# Fitting a nanobody to a Clostridium molybdopterin-binding protein

This site mixes acidic and basic side chains with an aromatic ring and greasy patches, spread over helices and loops. A binder has to cover the nonpolar surfaces while giving nearby charges and backbone groups suitable partners. The target is a molybdopterin-binding protein from Clostridium, possibly a single domain of it, and the binder is a nanobody. All structures and binding effects here are predicted by a model, and none is an experimental result.

Target sequence: MYKACVIVISDKGYTGEEEDIMGKYLVDLLRKNKFDITAYTIVPEIKDIFKRFLIKCCDEYGVELVVTVNSNSLGREVDDGISIFDEGMTIFKERLDLINKKNLDLGVRGETLIVNVDNTEEIEIDIVKEAIKSIKE

Starting nanobody: DVQLVESGGGVVQPGGSLRLSCVASGYTFSDYPMGWYRQAPGKEREKVAHIFPDGRTDYADSAKGRFTISRDESKNTVYLQMNSLRPEDTAAYYCRALSYDTRDDYWGQGTLVTVSS

The predicted pose of the binder on its target:
């Protein structure tokens, strides 16, 4: 059973002014697909706070997957060993982009796959699991 | 182990001003968004203002132009400057901190503001 985190980037979700529908949906989807959800949180739209929690999920919690919602609002490149796009992930990204009919961001830190979604409800979990196995190899 | 202590409330006439203070202890103050909320008798608690670690501010419509949220990180203190006070601003005012990493929701005990002639 893989471990996963879900990180939602939203000022109004963070303060409770808006209900977080997408993050809760992803938590339920991942649980149905045999992921243990180590953390689900909403962070404000501040790059440094998001980056610190993302690194915590990867390095301290040691999860195989982090799904982020709306991280594009913080820019595409993240320092400290996080790659937004990995050539080894190209075939998985192409398959995911085709299914979701949009351009998804993938990243890797150590043995953790990072997938960013905005408002899509369609992530093909089997492709994500294949990508996770590829990183561990 | 986080504590928030409000002060600065009191009784003022319409058109007057008050400055509320919220002193925080037990955490790294600069990492968390902070806010002021208020609750009038018989009503639900409502947002007044937020200040974020990067300095951005957000106000309820009822507060815009009259209230200013600010902070002093060296004193672990958040302020609410309230000008042009009206009777409808009469409420208990609460400081709030919500940690992003633990989702803990901290509230102070409140400070009472009464606006009456």
């Amino acid at each position: 059973m893989y471990k996963a985190c879900v990180i939602v980037i939203s000022d109004k979700g963070y303060t409770g002014e808006e209900e977080d529908i997408m993050g809760k949906y992803l938590v339920d989807l991942l649980r149905k697909n045999k992921f243990d959800i180590t953390a689900y949180t909403i962070v404000p739209e501040i790059k440094d706070i998001f980056k610190r929690f993302l690194i915590k999920c990867c390095d301290e919690y040691g999860v195989e997957l982090v799904v982020t919602v709306n991280s594009n609002s913080l820019g595409r490149e993240v320092d400290d060993g996080i790659s937004i796009f990995d050539e080894g992930m190209t075939i998985f990204k192409e398959r995911l982009d085709l299914i979701n009919k949009k351009n998804l961001d993938l990243g890797v830190r150590g043995e953790t796959l990072i997938v960013n979604v905005d408002n899509t409800e369609e992530i093909e979990i089997d492709i994500v699991k294949e990508a996770i196995k590829s990183i561990k190899e | 182990d986080v504590q928030l202590v409000e002060s600065g409330g009191g009784v003022v006439q319409p058109g007057g001003s008050l400055r509320l203070s919220c002193v925080a202890s037990g955490y790294t103050f600069s990492d968390y968004p902070m806010g002021w909320y208020r609750q009038a008798p018989g009503k639900e608690r409502e947002k007044v203002a937020h200040i974020f670690p990067d300095g951005r501010t957000d106000y309820a419509d009822s507060a815009k132009g009259r209230f200013t949220i600010s902070r002093d990180e060296s004193k672990n203190t958040v302020y609410l400057q309230m000008n042009s006070l009206r009777p409808e601003d009469t409420a208990a005012y609460y400081c709030r901190a919500l940690s992003y990493d633990t989702r803990d929701d901290y509230w102070g005990q409140g400070t009472l503001v009464t606006v009456s002639s």

Residues are numbered sequentially along each chain, without an antibody numbering scheme. Every change is in the nanobody, and target residues are labelled as such. Each mutant is built on and compared with the baseline, the best design so far.

## CDR1 and CDR3 along the target's helices

Problem: What does D31E, a longer acid in CDR1, do?

Solution: Predicted affinity is about the same, and the baseline stays. D31 forms a salt bridge with target R52, whereas E31 only grazes target I49. Losing this ion pair at no evident cost suggests that it contributes little.

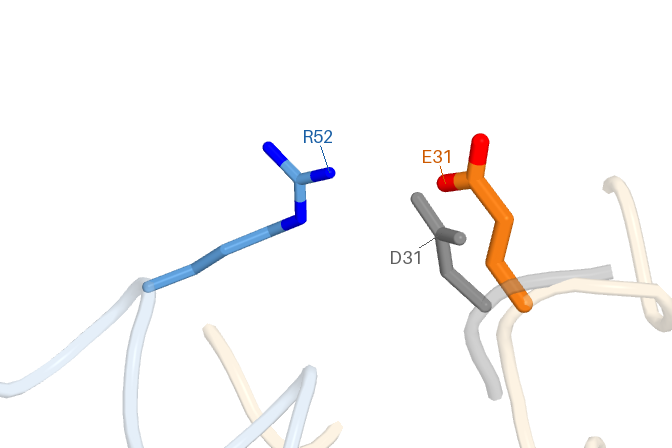
D31E near target R52, with the old side chain gray, the new one orange and target residues blue. Here and below, any dashes link polar atoms that lie close in one sampled model; only those that persist from model to model count as bonds in the text.

Problem: How does L98I, which moves a side-chain branch in CDR3, affect binding?

Solution: Predicted binding is stronger, and this mutant becomes the baseline. Both residues lie against target Y14 and hydrogen-bond to it through their backbone. Isoleucine also reaches target T15, and that extra nonpolar contact may account for the gain in this setting.

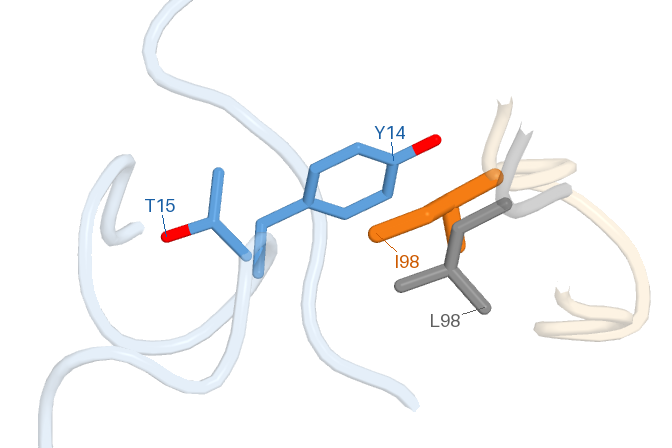
L98I with target Y14 and T15.

Problem: What follows from D54A in CDR2 together with Y100W in CDR3?

Solution: The pair is computed to be unfavorable and is dropped. D54 rests against target I46, but alanine makes no lasting contact. Y100 touches target Y14 and I49, makes backbone hydrogen bonds to target Y14 and T41, and hydrogen-bonds to target R52. Tryptophan touches target Y14, I49, R52 and F53 but loses those bonds. Broader ring contact may be a poor trade for polar pairing, although D54A could equally be responsible.

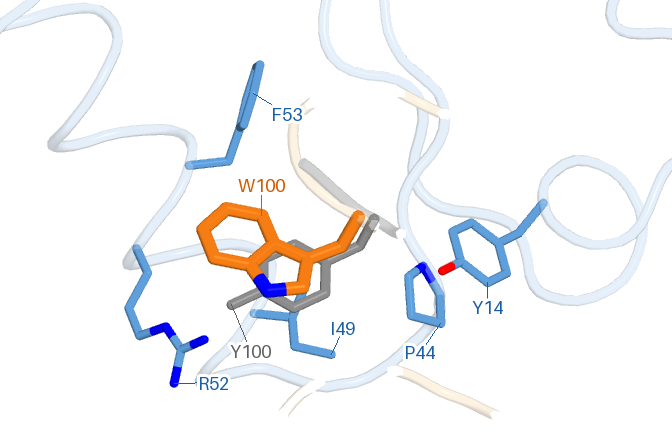
Y100W among target Y14, P44, I49, R52 and F53.

Problem: How does P33L in CDR1 fare alongside Y100E in CDR3?

Solution: Predicted affinity increases, and both changes enter the baseline. L33 keeps proline's contact with target Y14 but loses target P44. E100 gives up tyrosine's contacts with target Y14 and T41, stays against target I49, and forms a salt bridge with target R52.

Elsewhere, the backbone of S99 gains a hydrogen bond to target Y14, and R103 gains one to the backbone of target G13, while R56 loses its bond to the backbone of target E45. The new charge pairing is a plausible benefit, but neither change is tested alone.

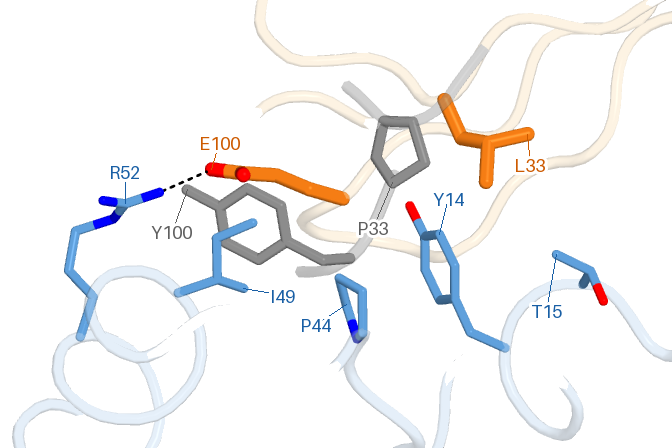
Y100E and P33L with target Y14, T15, P44, I49 and R52.

Problem: What happens with S99G and D101Q, both in CDR3?

Solution: The combination is predicted to be harmless, with no gain, so it is not kept. Glycine preserves serine's hydrogen bond to target Y14, since that bond uses the backbone. Q101 settles against target F53, which D101 only brushes, but the added contact brings no net benefit.

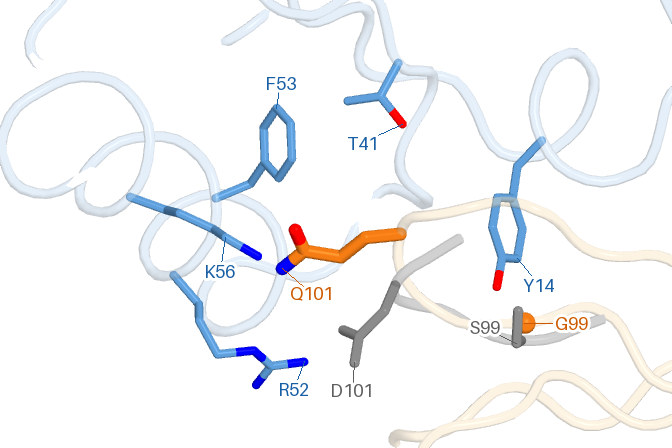
D101Q and S99G with target Y14, T41, R52, F53 and K56.

## CDR2 and the neighboring loops

Problem: What is the effect of P53I in CDR2?

Solution: Predicted binding is essentially unchanged, and proline stays. Both side chains sit against target I46 and I49. This greasy patch seems to accept either nonpolar shape.

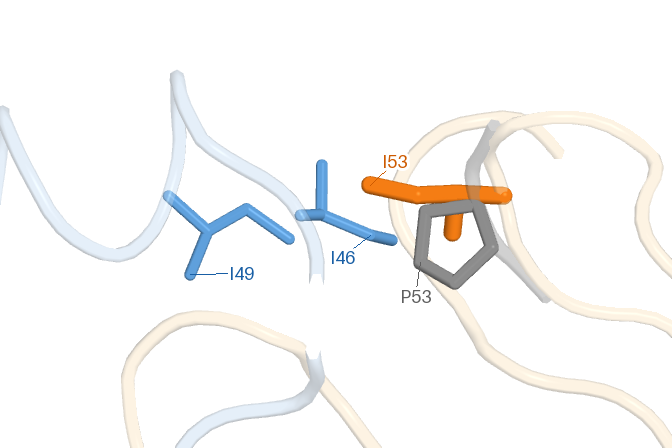
P53I beside target I46 and I49.

Problem: How does the nanobody respond to F52I in CDR2 with R103H in CDR3?

Solution: Predicted affinity is far lower, and the baseline is retained. F52 lies against target D11 and P44. R103 hydrogen-bonds to the backbone of target G13 and Y14 and leans on target Y14 and I42. The mutant cannot be placed reliably, so its contacts are unknown. Isoleucine lacks the flat ring and histidine lacks arginine's reach, and either loss could matter.

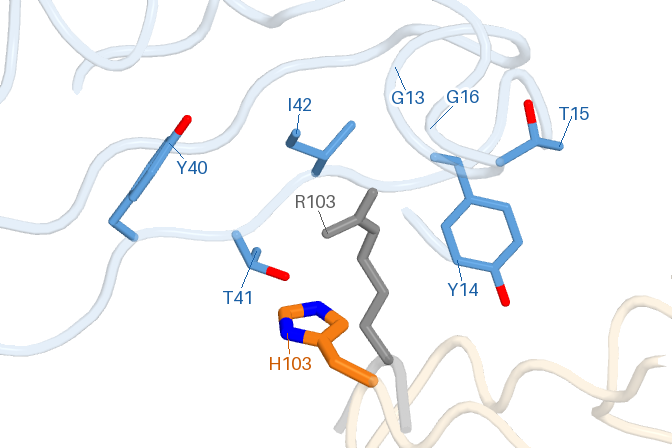
R103H laid onto the baseline's pose, with target G13, Y14, T15, G16 and I42 among the residues drawn.

Problem: Does D31Q, which removes a charge from CDR1, make a difference?

Solution: The change is computed to be neutral and is left out. In this baseline D31 has no persistent target contact, and neither does glutamine. As with D31E, position 31 appears to contribute little.

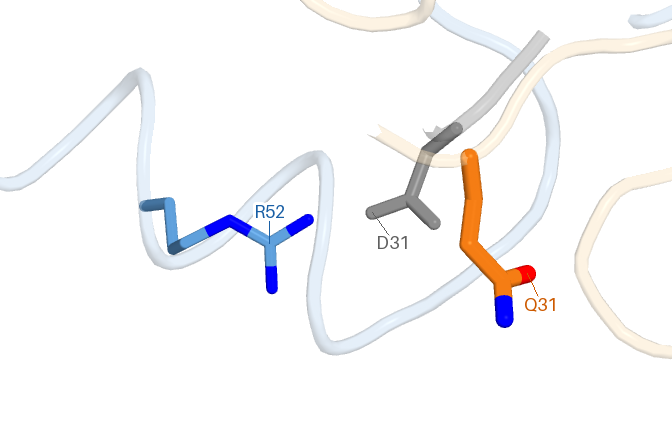
D31Q near target R52.

Problem: What comes of F52A and D54S, two smaller side chains in CDR2?

Solution: Predicted binding is much weaker, so neither is adopted. Alanine removes the ring that covers target D11 and P44, and serine shortens the residue next to target I46. No dependable binding pose emerges. Lost surface contact is a likely cause, though the two changes cannot be separated.

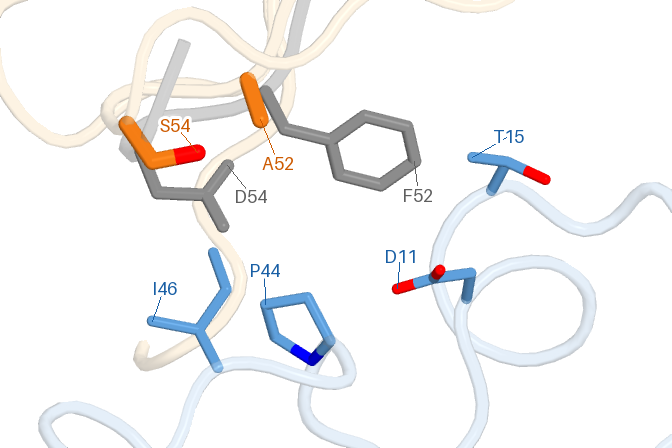
F52A and D54S laid onto the baseline's pose, with target D11, T15, P44 and I46.

Problem: What does R56Q in CDR2 do on its own?

Solution: It is predicted to be very harmful, and arginine stays. R56 forms a salt bridge with target D11, and with glutamine the model finds no convincing complex. This single change shows that the prediction depends on R56, probably because a shorter, neutral amide cannot replace the ion pair.

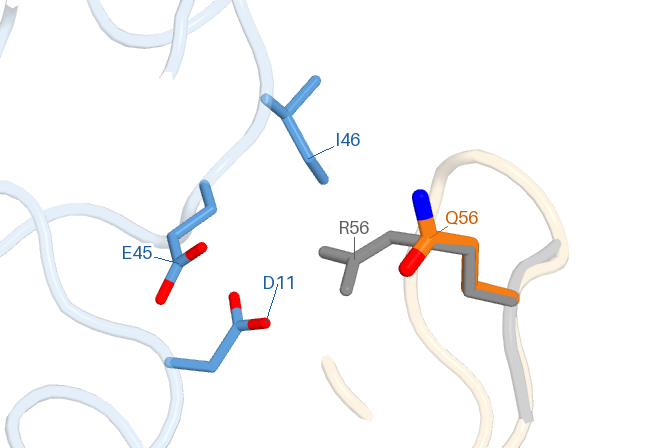
R56Q laid onto the baseline's pose, with target D11, E45 and I46.

## CDR3 and its partners around target Y14 and T15

Problem: How does R96L, at the base of CDR3, turn out?

Solution: Predicted affinity holds about level, and the baseline stands. R96 hydrogen-bonds to the backbone of target T15, while leucine has no stable target contact. Meanwhile D31 regains its salt bridge with target R52, and F52 meets target T15. The lost bond may be minor, or these shifts may offset it.

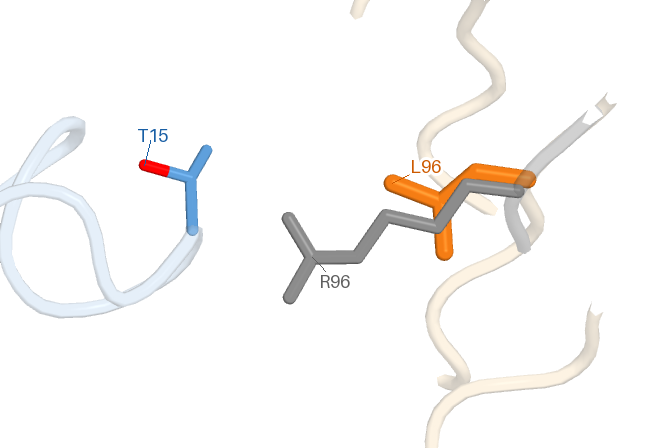
R96L near target T15.

Problem: What results from R56K in CDR2 plus R103Y in CDR3?

Solution: Predicted affinity decreases sharply, and both are discarded. The baseline pairs R56 with target D11 and R103 with the backbone of target G13 and Y14, but the mutant has no trustworthy pose. Lysine keeps the charge without arginine's broad hydrogen-bonding group, and tyrosine has neither. Since R103 also changes, this does not establish whether lysine could serve at 56.

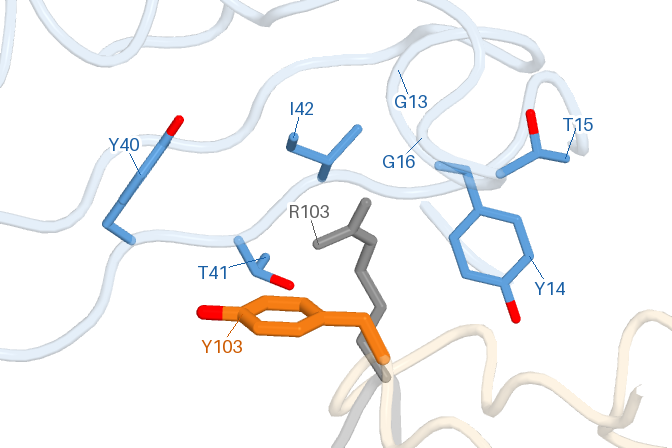
R103Y laid onto the baseline's pose, with target G13, Y14, T15, G16 and I42 among the residues drawn.

Problem: How do F52V in CDR2 and E100D in CDR3 perform together?

Solution: They are computed to be highly unfavorable and are not carried forward. The mutant's placement is too uncertain to read contacts from. Valine offers less surface than phenylalanine to target D11 and P44, and aspartate may be too short to match glutamate's contacts with target I49 and R52. Every mutant that replaces F52 fares very poorly, which points toward the ring, but each carries another change.

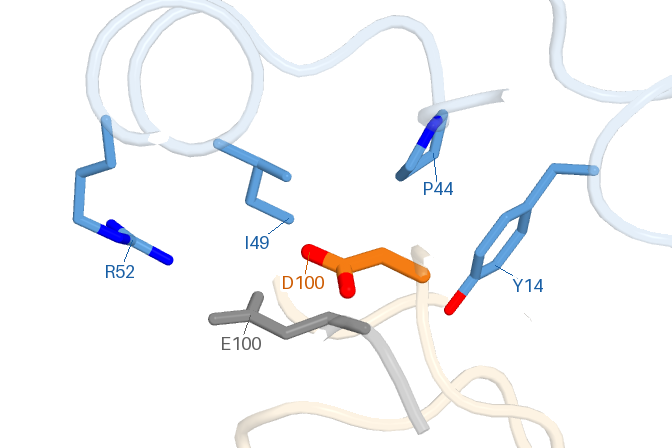
E100D laid onto the baseline's pose, with target Y14, P44, I49 and R52.

Problem: What is the result of L33F in CDR1 with R96K in CDR3?

Solution: Predicted binding is neither stronger nor weaker, so the baseline remains. F33 keeps leucine's contact with target Y14 and adds target T15, and K96 preserves arginine's hydrogen bond to the backbone of target T15. F52 also reaches target T15. However, framework K47 loses its close packing with target E17, and S99 loses its backbone bond to target Y14. The gains and losses may cancel.

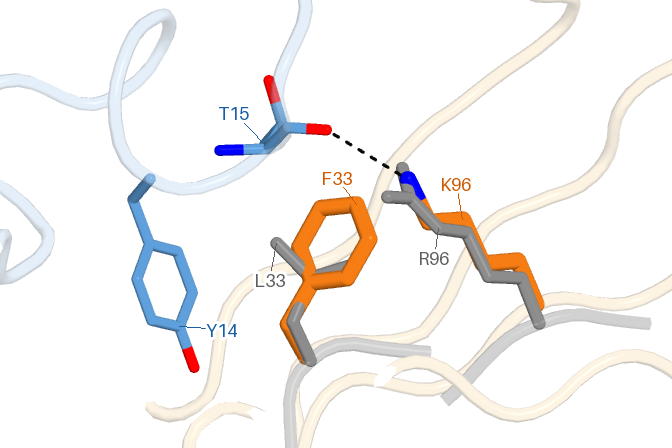
L33F and R96K with target Y14 and T15.

Problem: What do I98L and S99D, adjacent changes in CDR3, do?

Solution: Predicted affinity is higher, and this mutant becomes the baseline. The restored leucine keeps its packing and backbone bond with target Y14 but loses target T15. D99 gives up serine's backbone bond and only skims target Y14, while D101 gains a salt bridge with target R52.

The local contacts do not explain the gain, but the loop may shift to present D101 better. Isoleucine was favored earlier, so either the preference at 98 depends on its neighbors or S99D outweighs the reversal.

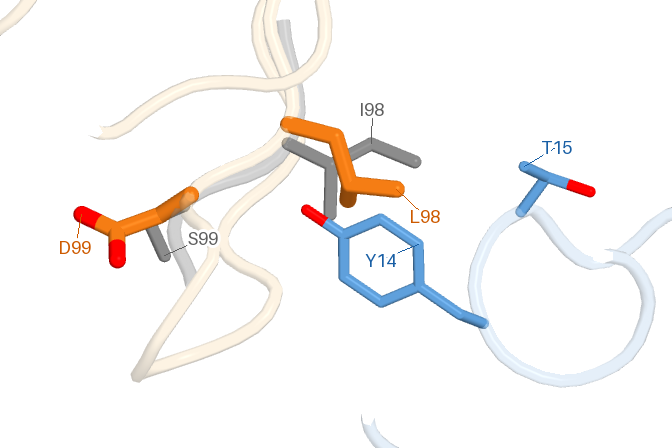
I98L and S99D with target Y14 and T15.

Problem: What happens when D58G in CDR2 accompanies R103Y in CDR3?

Solution: Predicted binding is far weaker, and the baseline is kept. D58 sits near the like charge of target E17, so removing it might relieve repulsion, although glycine could also loosen the backbone. Tyrosine replaces the arginine that bonds to the backbone of target G13 and Y14. No reliable pose is found. Every mutant lacking R103 fares very poorly, which implicates that residue without isolating it.

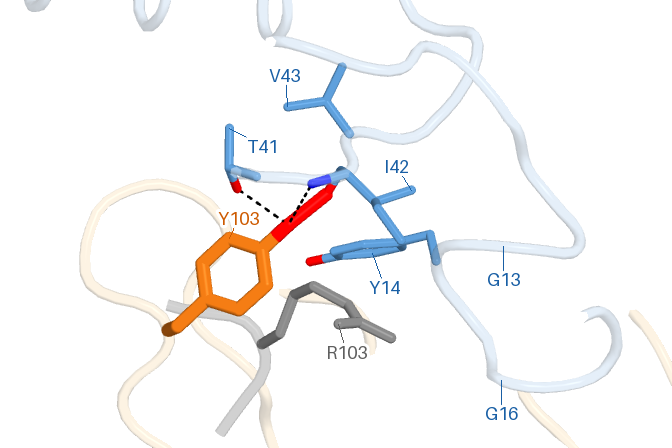
R103Y with target G13, Y14, G16, T41, I42 and V43.

## What this target wants from a binder

The best design is the baseline reached with I98L and S99D. It differs from the start by P33L, S99D and Y100E. Its predicted binding is much stronger than the start's, and its modelled interface is moderately confident.

Final nanobody: DVQLVESGGGVVQPGGSLRLSCVASGYTFSDYLMGWYRQAPGKEREKVAHIFPDGRTDYADSAKGRFTISRDESKNTVYLQMNSLRPEDTAAYYCRALDEDTRDDYWGQGTLVTVSS

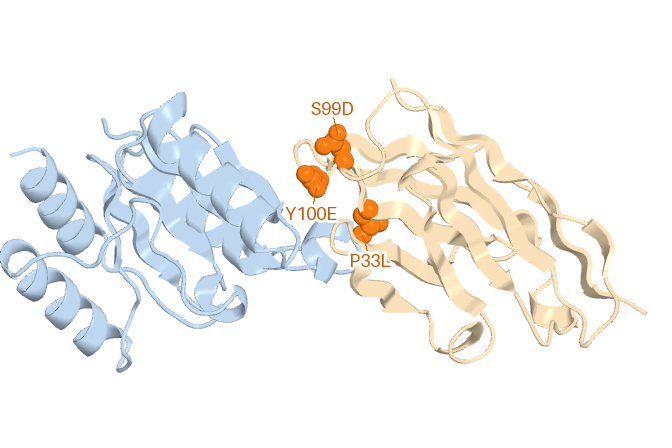
The final complex, with the target pale blue, the nanobody pale orange and side chains that differ from the start as orange spheres.

The predictions most clearly favor arginine at nanobody position 56, paired with target D11. With less direct evidence, they favor an aromatic F52 over target D11, T15 and P44, and R103 reaching the backbone of target G13 and Y14.

They also favor nonpolar side chains at 33 and 98 against target Y14, and at 53 against target I46 and I49. An acidic CDR3 suits the model, with E100 and D101 pairing with target R52 and D99 beside them. Positions 31 and 96 tolerate the substitutions tried.

The predictions argue against neutralizing R56, shrinking F52 or replacing R103, and they caution against combining a bulkier ring at 100 with a trimmed D54. Extra contact alone, as with Q101 or F33, does not ensure higher predicted affinity.